# Fitting a helical minibinder to a DUF4145 protein

The starting design was a 76-residue helical minibinder that laid its third helix across its target, a DUF4145 domain-containing protein from Pseudidiomarina salinarum. None of these binders was made or tested, so every structure and outcome is a prediction.

Target sequence: MKKKRILPPTFGGVEEGNVIWHRLDDIDFDELGFILSCHLIIEHYMDQFLMTGSDSKFGWDSAKLSFSQKMALISGLTFPDPYGFMPAVKHLNSVRNQFSHKLNKRLTEKDMLPIKYYLEQYVSYENKSWPVPTDFKDMLDLFTTITCSFFAGSIAARVKYEAGT

Starting binder: DREELREAVRELERMFRRAETEDELQRFEERASRVLDRIPSSETFRLLLRVFALLAEALGDLWFLRELRDDERRER

Modelled complex:
Amino acid sequence: MKKKRILPPTFGGVEEGNVIWHRLDDIDFDELGFILSCHLIIEHYMDQFLMTGSDSKFGWDSAKLSFSQKMALISGLTFPDPYGFMPAVKHLNSVRNQFSHKLNKRLTEKDMLPIKYYLEQYVSYENKSWPVPTDFKDMLDLFTTITCSFFAGSIAARVKYEAGT
Amino acid sequence: DREELREAVRELERMFRRAETEDELQRFEERASRVLDRIPSSETFRLLLRVFALLAEALGDLWFLRELRDDERRER
């Protein structure tokens, strides 16, 4: 029988002058992989948005910007956020960074609350709203898809505008 | 019934892809709202996701075009 793959020991901190090693074996790889993938997918769309503007020549890709710096640039380009999704993206980045400190972290309702709030606002219309998924991965899927679709439309509009000028 | 909803969503996507003006995008949004009204809360997540994705894409396109018009004085 082949051995189950486990992670190398991780840094557990320093206690009483000793480095503590953790071999984490309570990791939800499916959840971890999904949130990391959503984060990467959003970053790719942000990259494409920054690269399609007339004010975004080759400088952005050579600068090796962080996720947070890309978000700051997008906010600075007067990219409106009529539904507040950029604060939810900032929150997702914060939650993703928490996994960097604790690989066996699990998503909680508190972690998801800003994303859930954004989705509830997005799916609401005057006297009607549609239910937001309660499953965290479905919530992330919906959020990521909506956020990236908004970027896709904005990218397409930029391309059309620049082609017409 | 469920196949009927899927065809309605495909027609919605075709309508979006043909839209070139703000008025056409607004009509798309109105049609999308009516399609959403027909999707029960028990419907498969993928169908719902598709409609909301189309709406978000249309909103990004529409908003960006409006901002470019409003900010024309900004430049060159």

Along helix 3, the binder's F45, L49, F52 and A56 covered a largely hydrophobic stretch of the target that included Y122, W130, P133, L142 and I146. Farther on, binder L59 and W63 met target Y83, F150, F79 and P80, while binder F64 and L68 lay against target A157, R158 and Y161. From helix 2, binder L36 touched target W130, and binder D37 formed a salt bridge with target K128.

Each mutant carried a pair of binder edits and was compared with the parent sequence, meaning the best design up to that point.

## Helix 3 and its neighbor, helix 2

In the computational screen, L49I+F52W was predicted to weaken binding. Binder L49 had rested against target L142 and T145, while F52 sat among target Y122, V123, W130 and I146. The mutant could not be placed reliably on the target, so its contacts are unknown. The larger indole or the beta-branched isoleucine may have fitted poorly.

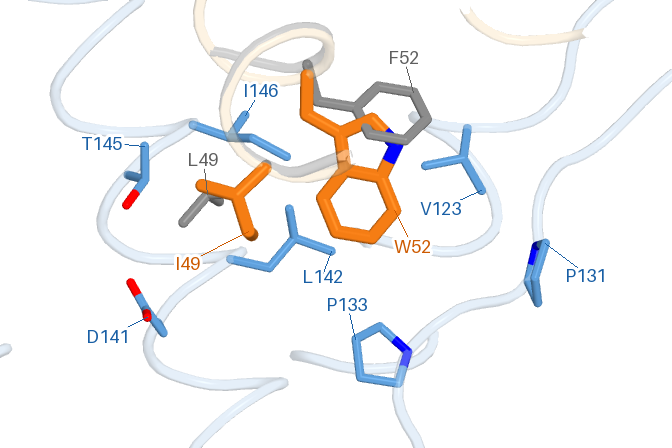
L49I+F52W overlaid on the parent's pose near target V123, L142, T145 and I146, with old side chains in gray, new ones in orange and target residues in blue. Only one of the repeated predictions is pictured each time, with dashes for its possible hydrogen bonds; the description keeps to bonds found in a majority of the models.

S33F+L36M yielded a binder expected to grip the target less firmly than the parent sequence. On helix 2, S33 had made no consistent contact, whereas L36 leaned on target W130 and shared a backbone hydrogen bond with it. No dependable binding geometry emerged to show whether the added ring or the more flexible methionine was responsible.

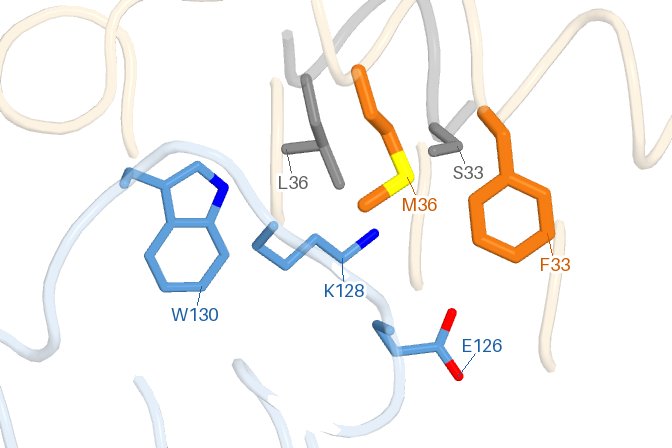
S33F+L36M beside target E126, K128 and W130.

For predicted binding, G60A+F64Y was harmful. Binder G60 had made a backbone hydrogen bond with target S154, and F64 had covered target A157 and R158. The edits added only a methyl and a hydroxyl, yet the binder's position became uncertain. Glycine lets helices approach closely, so crowding is one possible cause.

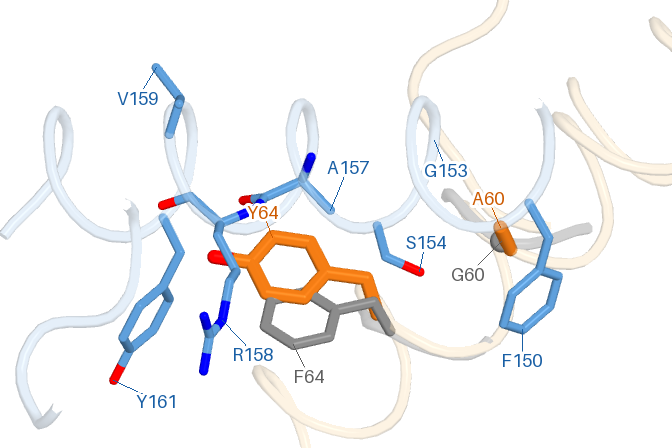
G60A+F64Y superimposed on the parent's pose, with target G153, S154, A157 and R158.

Against the parent sequence, L55I+F64W likely lost on modelled binding. Binder L55 had only grazed target Y122, while F64 lay on the target helix bearing A157. Isoleucine favors helices less than leucine does, and tryptophan needs more room than phenylalanine, but there was no trustworthy complex in which to check either idea.

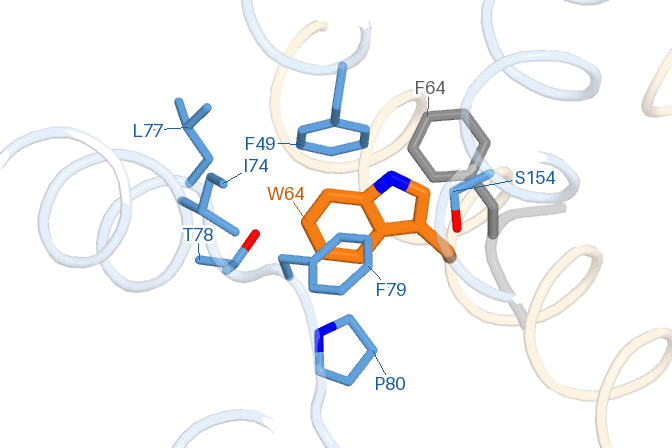
F64W overlaid on the parent's pose, with target F49, L77, F79 and P80.

F52W+E57N rendered the binder less sticky toward the target in the calculations. Binder E57 had lain against target S149 and A152, and F52 against the patch around target Y122 and W130. Where the replacements would sit was unresolved. Tryptophan at 52 had now appeared in two losing mutants, suggesting a poor fit, although it was never tried alone.

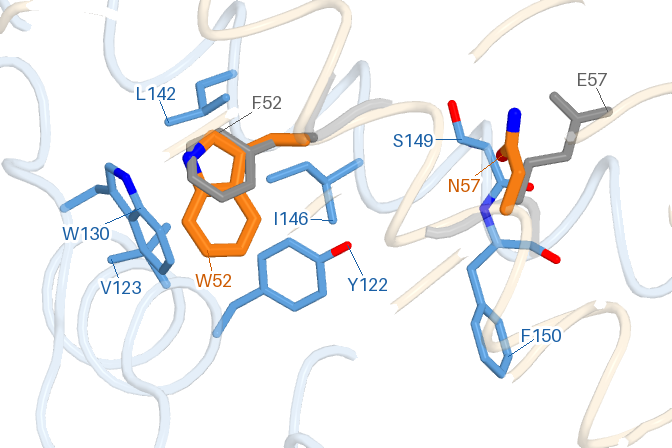
F52W+E57N laid onto the parent's pose among target Y122, W130, I146 and S149.

Computed binding under D37F+E57A was impaired. The first edit removed the charge that paired with target K128, and the second shortened the side chain that had reached target S149 and A152. The mutant found no convincing placement. Losing the salt bridge is a plausible cause, but its effect could not be separated from the alanine's.

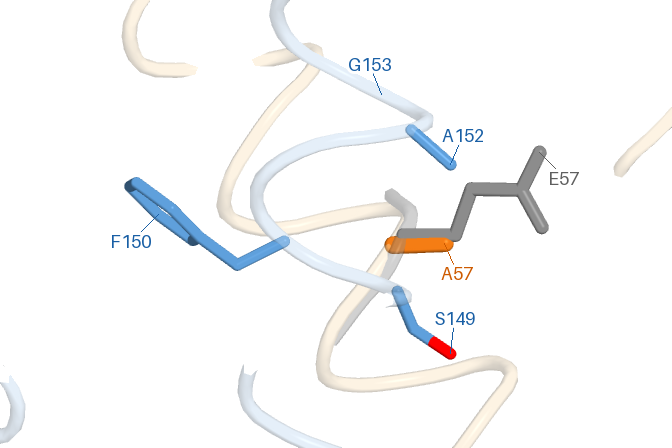
E57A superimposed on the parent's pose near target S149, A152 and G153.

## The middle of helix 3

The screen predicted that F52I+L59A would strengthen binding greatly. Binder I52 kept the contacts with target Y122, W130 and I146 and reached L142, giving up V123 and a backbone hydrogen bond with Y122. Binder A59 still touched target Y83 and F150, as the leucine had.

The surrounding contacts shifted too. Binder A56 gained target Y83, E57 gained target G153, and D61 gained target A157. Meanwhile, binder F45 lost target L142, L49 lost target T145, and A56 lost its own backbone hydrogen bond with target Y122. The two smaller side chains may have let the helix settle into a better position, though neither can be credited alone. Both edits were carried forward.

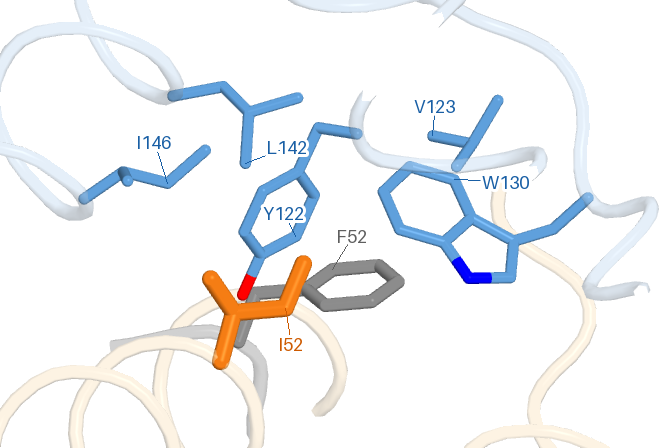
F52I among target Y122, V123, W130, L142 and I146.

L48R+E57Q yielded a binder predicted to grip far more firmly than its new parent sequence. Binder R48 lay against target W130, as L48 had, and Q57 retained the glutamate's contacts with target S149 and G153. These unchanged partners do not explain the gain. Arginine can interact favorably with an aromatic ring, and glutamine is less costly to shield from water than glutamate, so either edit might have helped. Both joined the parent sequence.

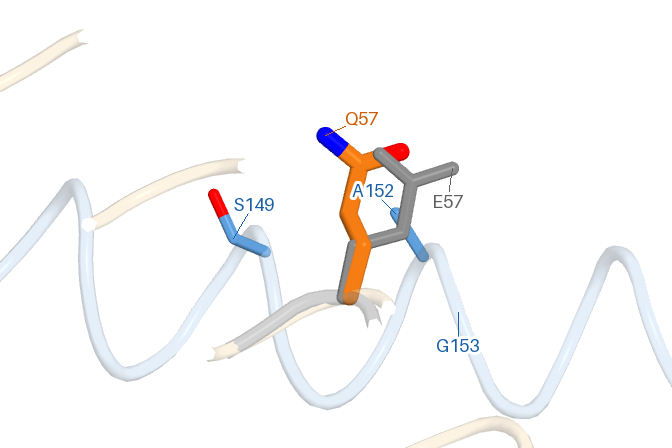
E57Q next to target S149, A152 and G153.

## Along the target helix from L142 to Y161

For binding to the target, L49V+F64N was predicted to be harmful. At binder position 49, valine traded the leucine's contact with target L142 for one with T145. Binder N64 stayed against target A157 and R158 and hydrogen-bonded to S154 and R158, but lost the contact with Y161 that F64 made in this parent. Binder E72 also gained a hydrogen bond to target Y161. The new polar bonds may have been too little to repay the lost hydrophobic surface.

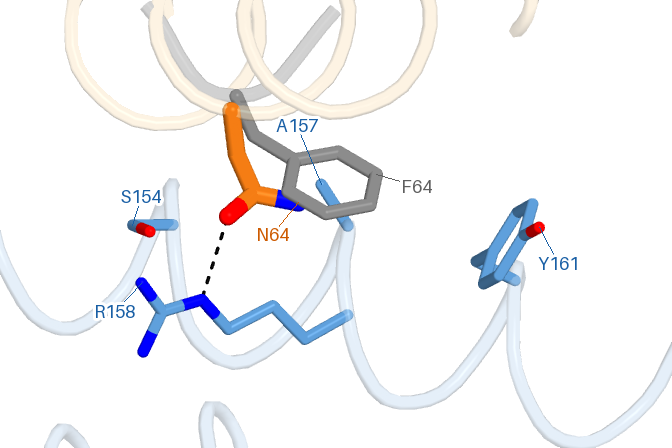
F64N with target S154, A157, R158 and Y161.

Against the parent sequence, I52Y+D61W likely tied on computed binding. Binder Y52 touched target Y122, W130 and L142, just as I52 did. W61 kept the aspartate's contact with target A157 and added K160, while binder F45 and L49 regained target L142 and T145, respectively. The extra contacts brought no clear benefit, and the parent was kept. Position 52 could apparently still hold a ring, so a simple preference for small residues there seems unlikely.

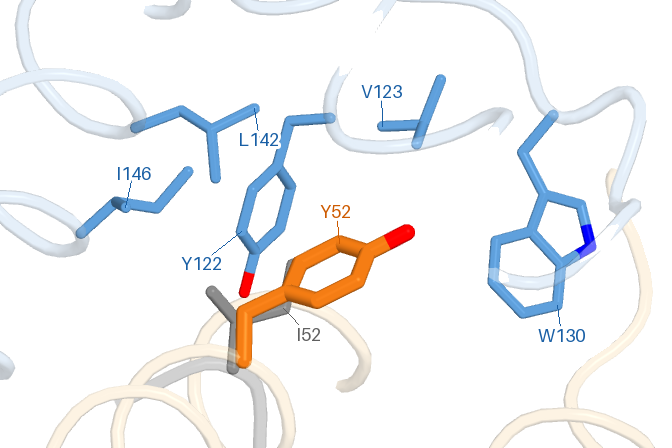
I52Y surrounded by target Y122, W130, L142 and I146.

In the models, D37F+I52L made the binder far less sticky toward the target. Binder F37 only brushed target K128, where D37 had formed a salt bridge. L52 kept just a glancing contact with target Y122 and no longer engaged W130 or L142. Leucine and isoleucine are the same size, so shape may matter at 52, although the missing charge pair could also account for much of the drop.

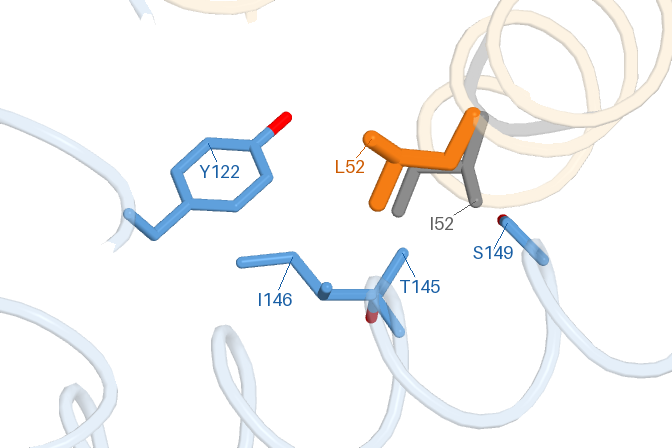
I52L with the parent binder laid onto the mutant's pose, near target Y122, T145, I146 and S149.

Predicted binding was impaired under Q57M+D61L. Binder M57 kept target S149 but let go of G153, which L61 now touched in addition to target A157. Binder F64 also lost target Y161. Making these two polar positions greasy seems to have redistributed the contacts, possibly at the expense of the fit farther along the helix.

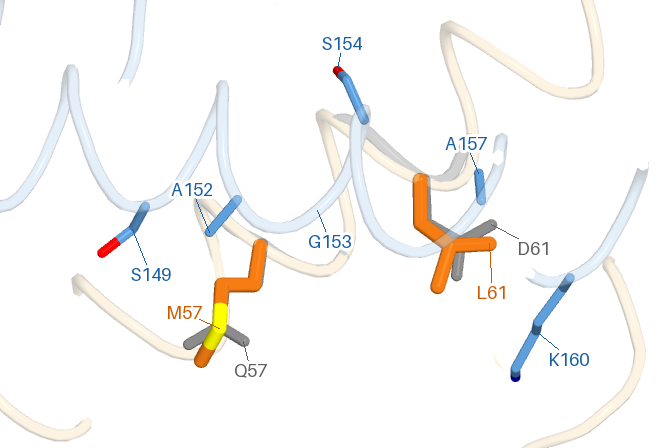
Q57M+D61L facing target S149, G153, A157 and K160.

## The target loop around W130

In the screen, L36Y+S41W was predicted to weaken binding sharply. Binder L36 made only light contact with target K128 and W130 in this parent, whereas Y36 pressed against target N127 and W130 and hydrogen-bonded to the latter. In the binder's loop, W41 kept the serine's contacts with target W130 and P131 and added P133.

Elsewhere, the salt bridge between binder R46 and target D141 disappeared. The added bulk may have nudged the start of helix 3 out of place, but the local gains alone would not have suggested so large a loss.

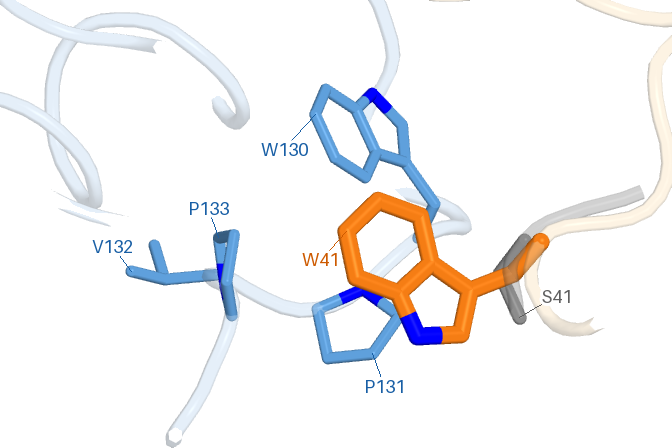
S41W beside target W130, P131, V132 and P133.

## The two ends of the helix 3 contact surface

G60E+F64D yielded a binder expected to hold the target far less firmly than the parent sequence. Binder G60 had skimmed target F150, G153 and S154, and F64 had covered target A157, R158 and Y161. No reliable complex was obtained. Plausibly, the edits forced one carboxylate into a tight space and put another where a nonpolar ring was better suited.

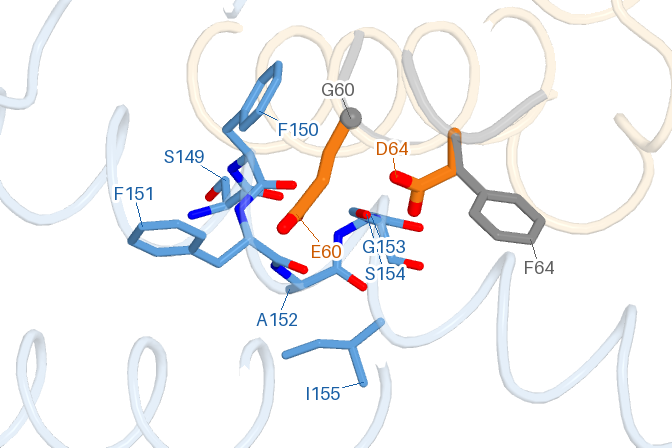
G60E+F64D overlaid on the parent's pose near target F150, G153 and S154.

For modelled binding, F45W+F64K was very harmful. Binder F45 had rested on target P133 and D138, at the opposite end of the interface from F64. The mutant's placement was too uncertain to read contacts from. Lysine at 64 would lack the ring and could be repelled by target R158, while tryptophan might have been too bulky at 45.

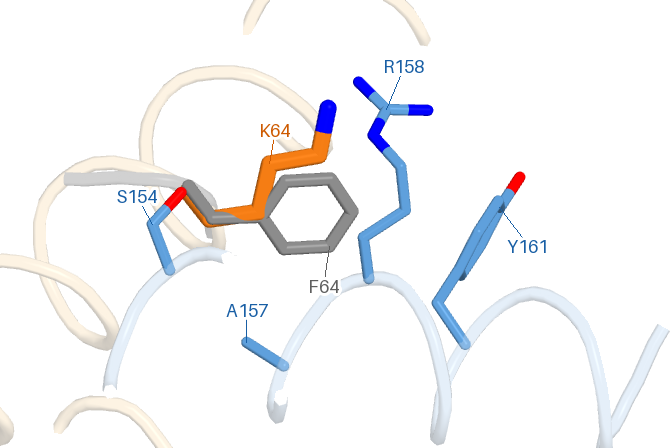
F64K laid onto the parent's pose beside target S154, A157, R158 and Y161.

Against the parent sequence, G60N+F64H likely lost by a wide margin on predicted binding. Asparagine added a side chain where the binder passed close to target G153, and histidine offered a smaller, more polar ring to target A157, R158 and Y161. Again no clear binding arrangement emerged, so crowding and lost hydrophobic contact remain conjectures.

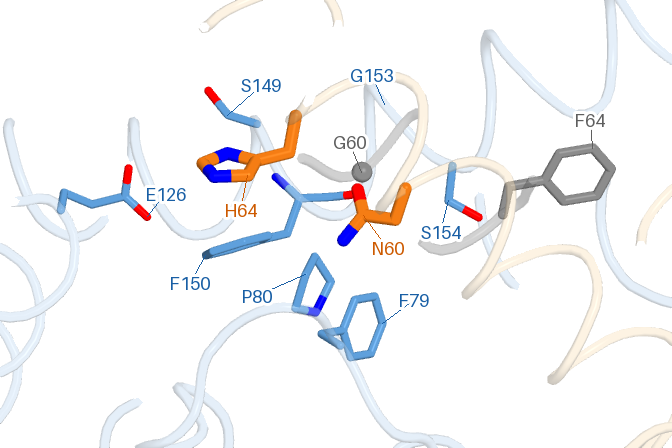
G60N+F64H superimposed on the parent's pose, with target F79, P80, F150, G153 and S154.

## The whole interface

The best design carried L48R+F52I+E57Q+L59A and was predicted to bind far better than the start, with a confidently modelled interface.

Final binder: DREELREAVRELERMFRRAETEDELQRFEERASRVLDRIPSSETFRLRLRVIALLAQAAGDLWFLRELRDDERRER

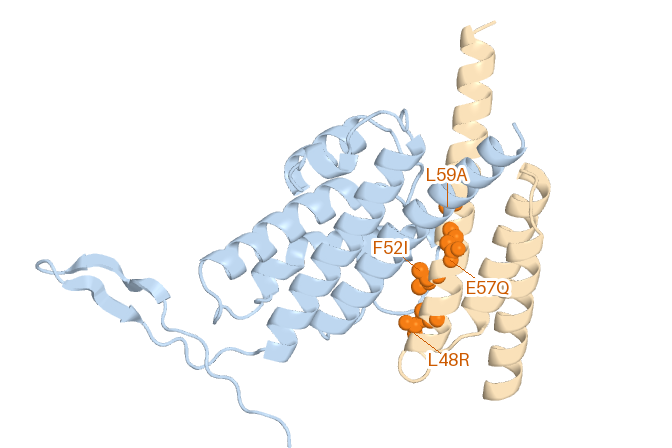
The final complex, with the target in pale blue, the binder in pale orange and the side chains of L48R+F52I+E57Q+L59A as orange spheres.

The predictions favor a helix with a compact hydrophobic center. Binder L49 and I52 cover target L142, with I52 also meeting Y122 and W130, while the small binder residues A56 and A59 sit by target Y83. Alongside them, the favored combination puts arginine at 48 against target W130 and a neutral, polar glutamine at 57 against target S149 and G153.

Aromatic residues flank that center. Binder F45 meets target P133 and D138, and F64 meets target A157, R158 and Y161. Binder W63, which was never edited, nestles among target F49, L77, F79, P80 and F150 and hydrogen-bonds to the backbone of T78. Salt bridges join binder D37 to target K128 and binder R46 to target D141.

Because the edits came in pairs, rules for single positions are tentative. Still, the predictions favor keeping glycine at 60, phenylalanine at 64 and both salt bridges, since every mutant that gave up one of them fared worse. They also argue against tryptophan or leucine at 52, beta-branched residues at 49, and large aromatics together at 36 and 41. Extra bulk and extra hydrogen bonds were no guarantee of better predicted binding to this target.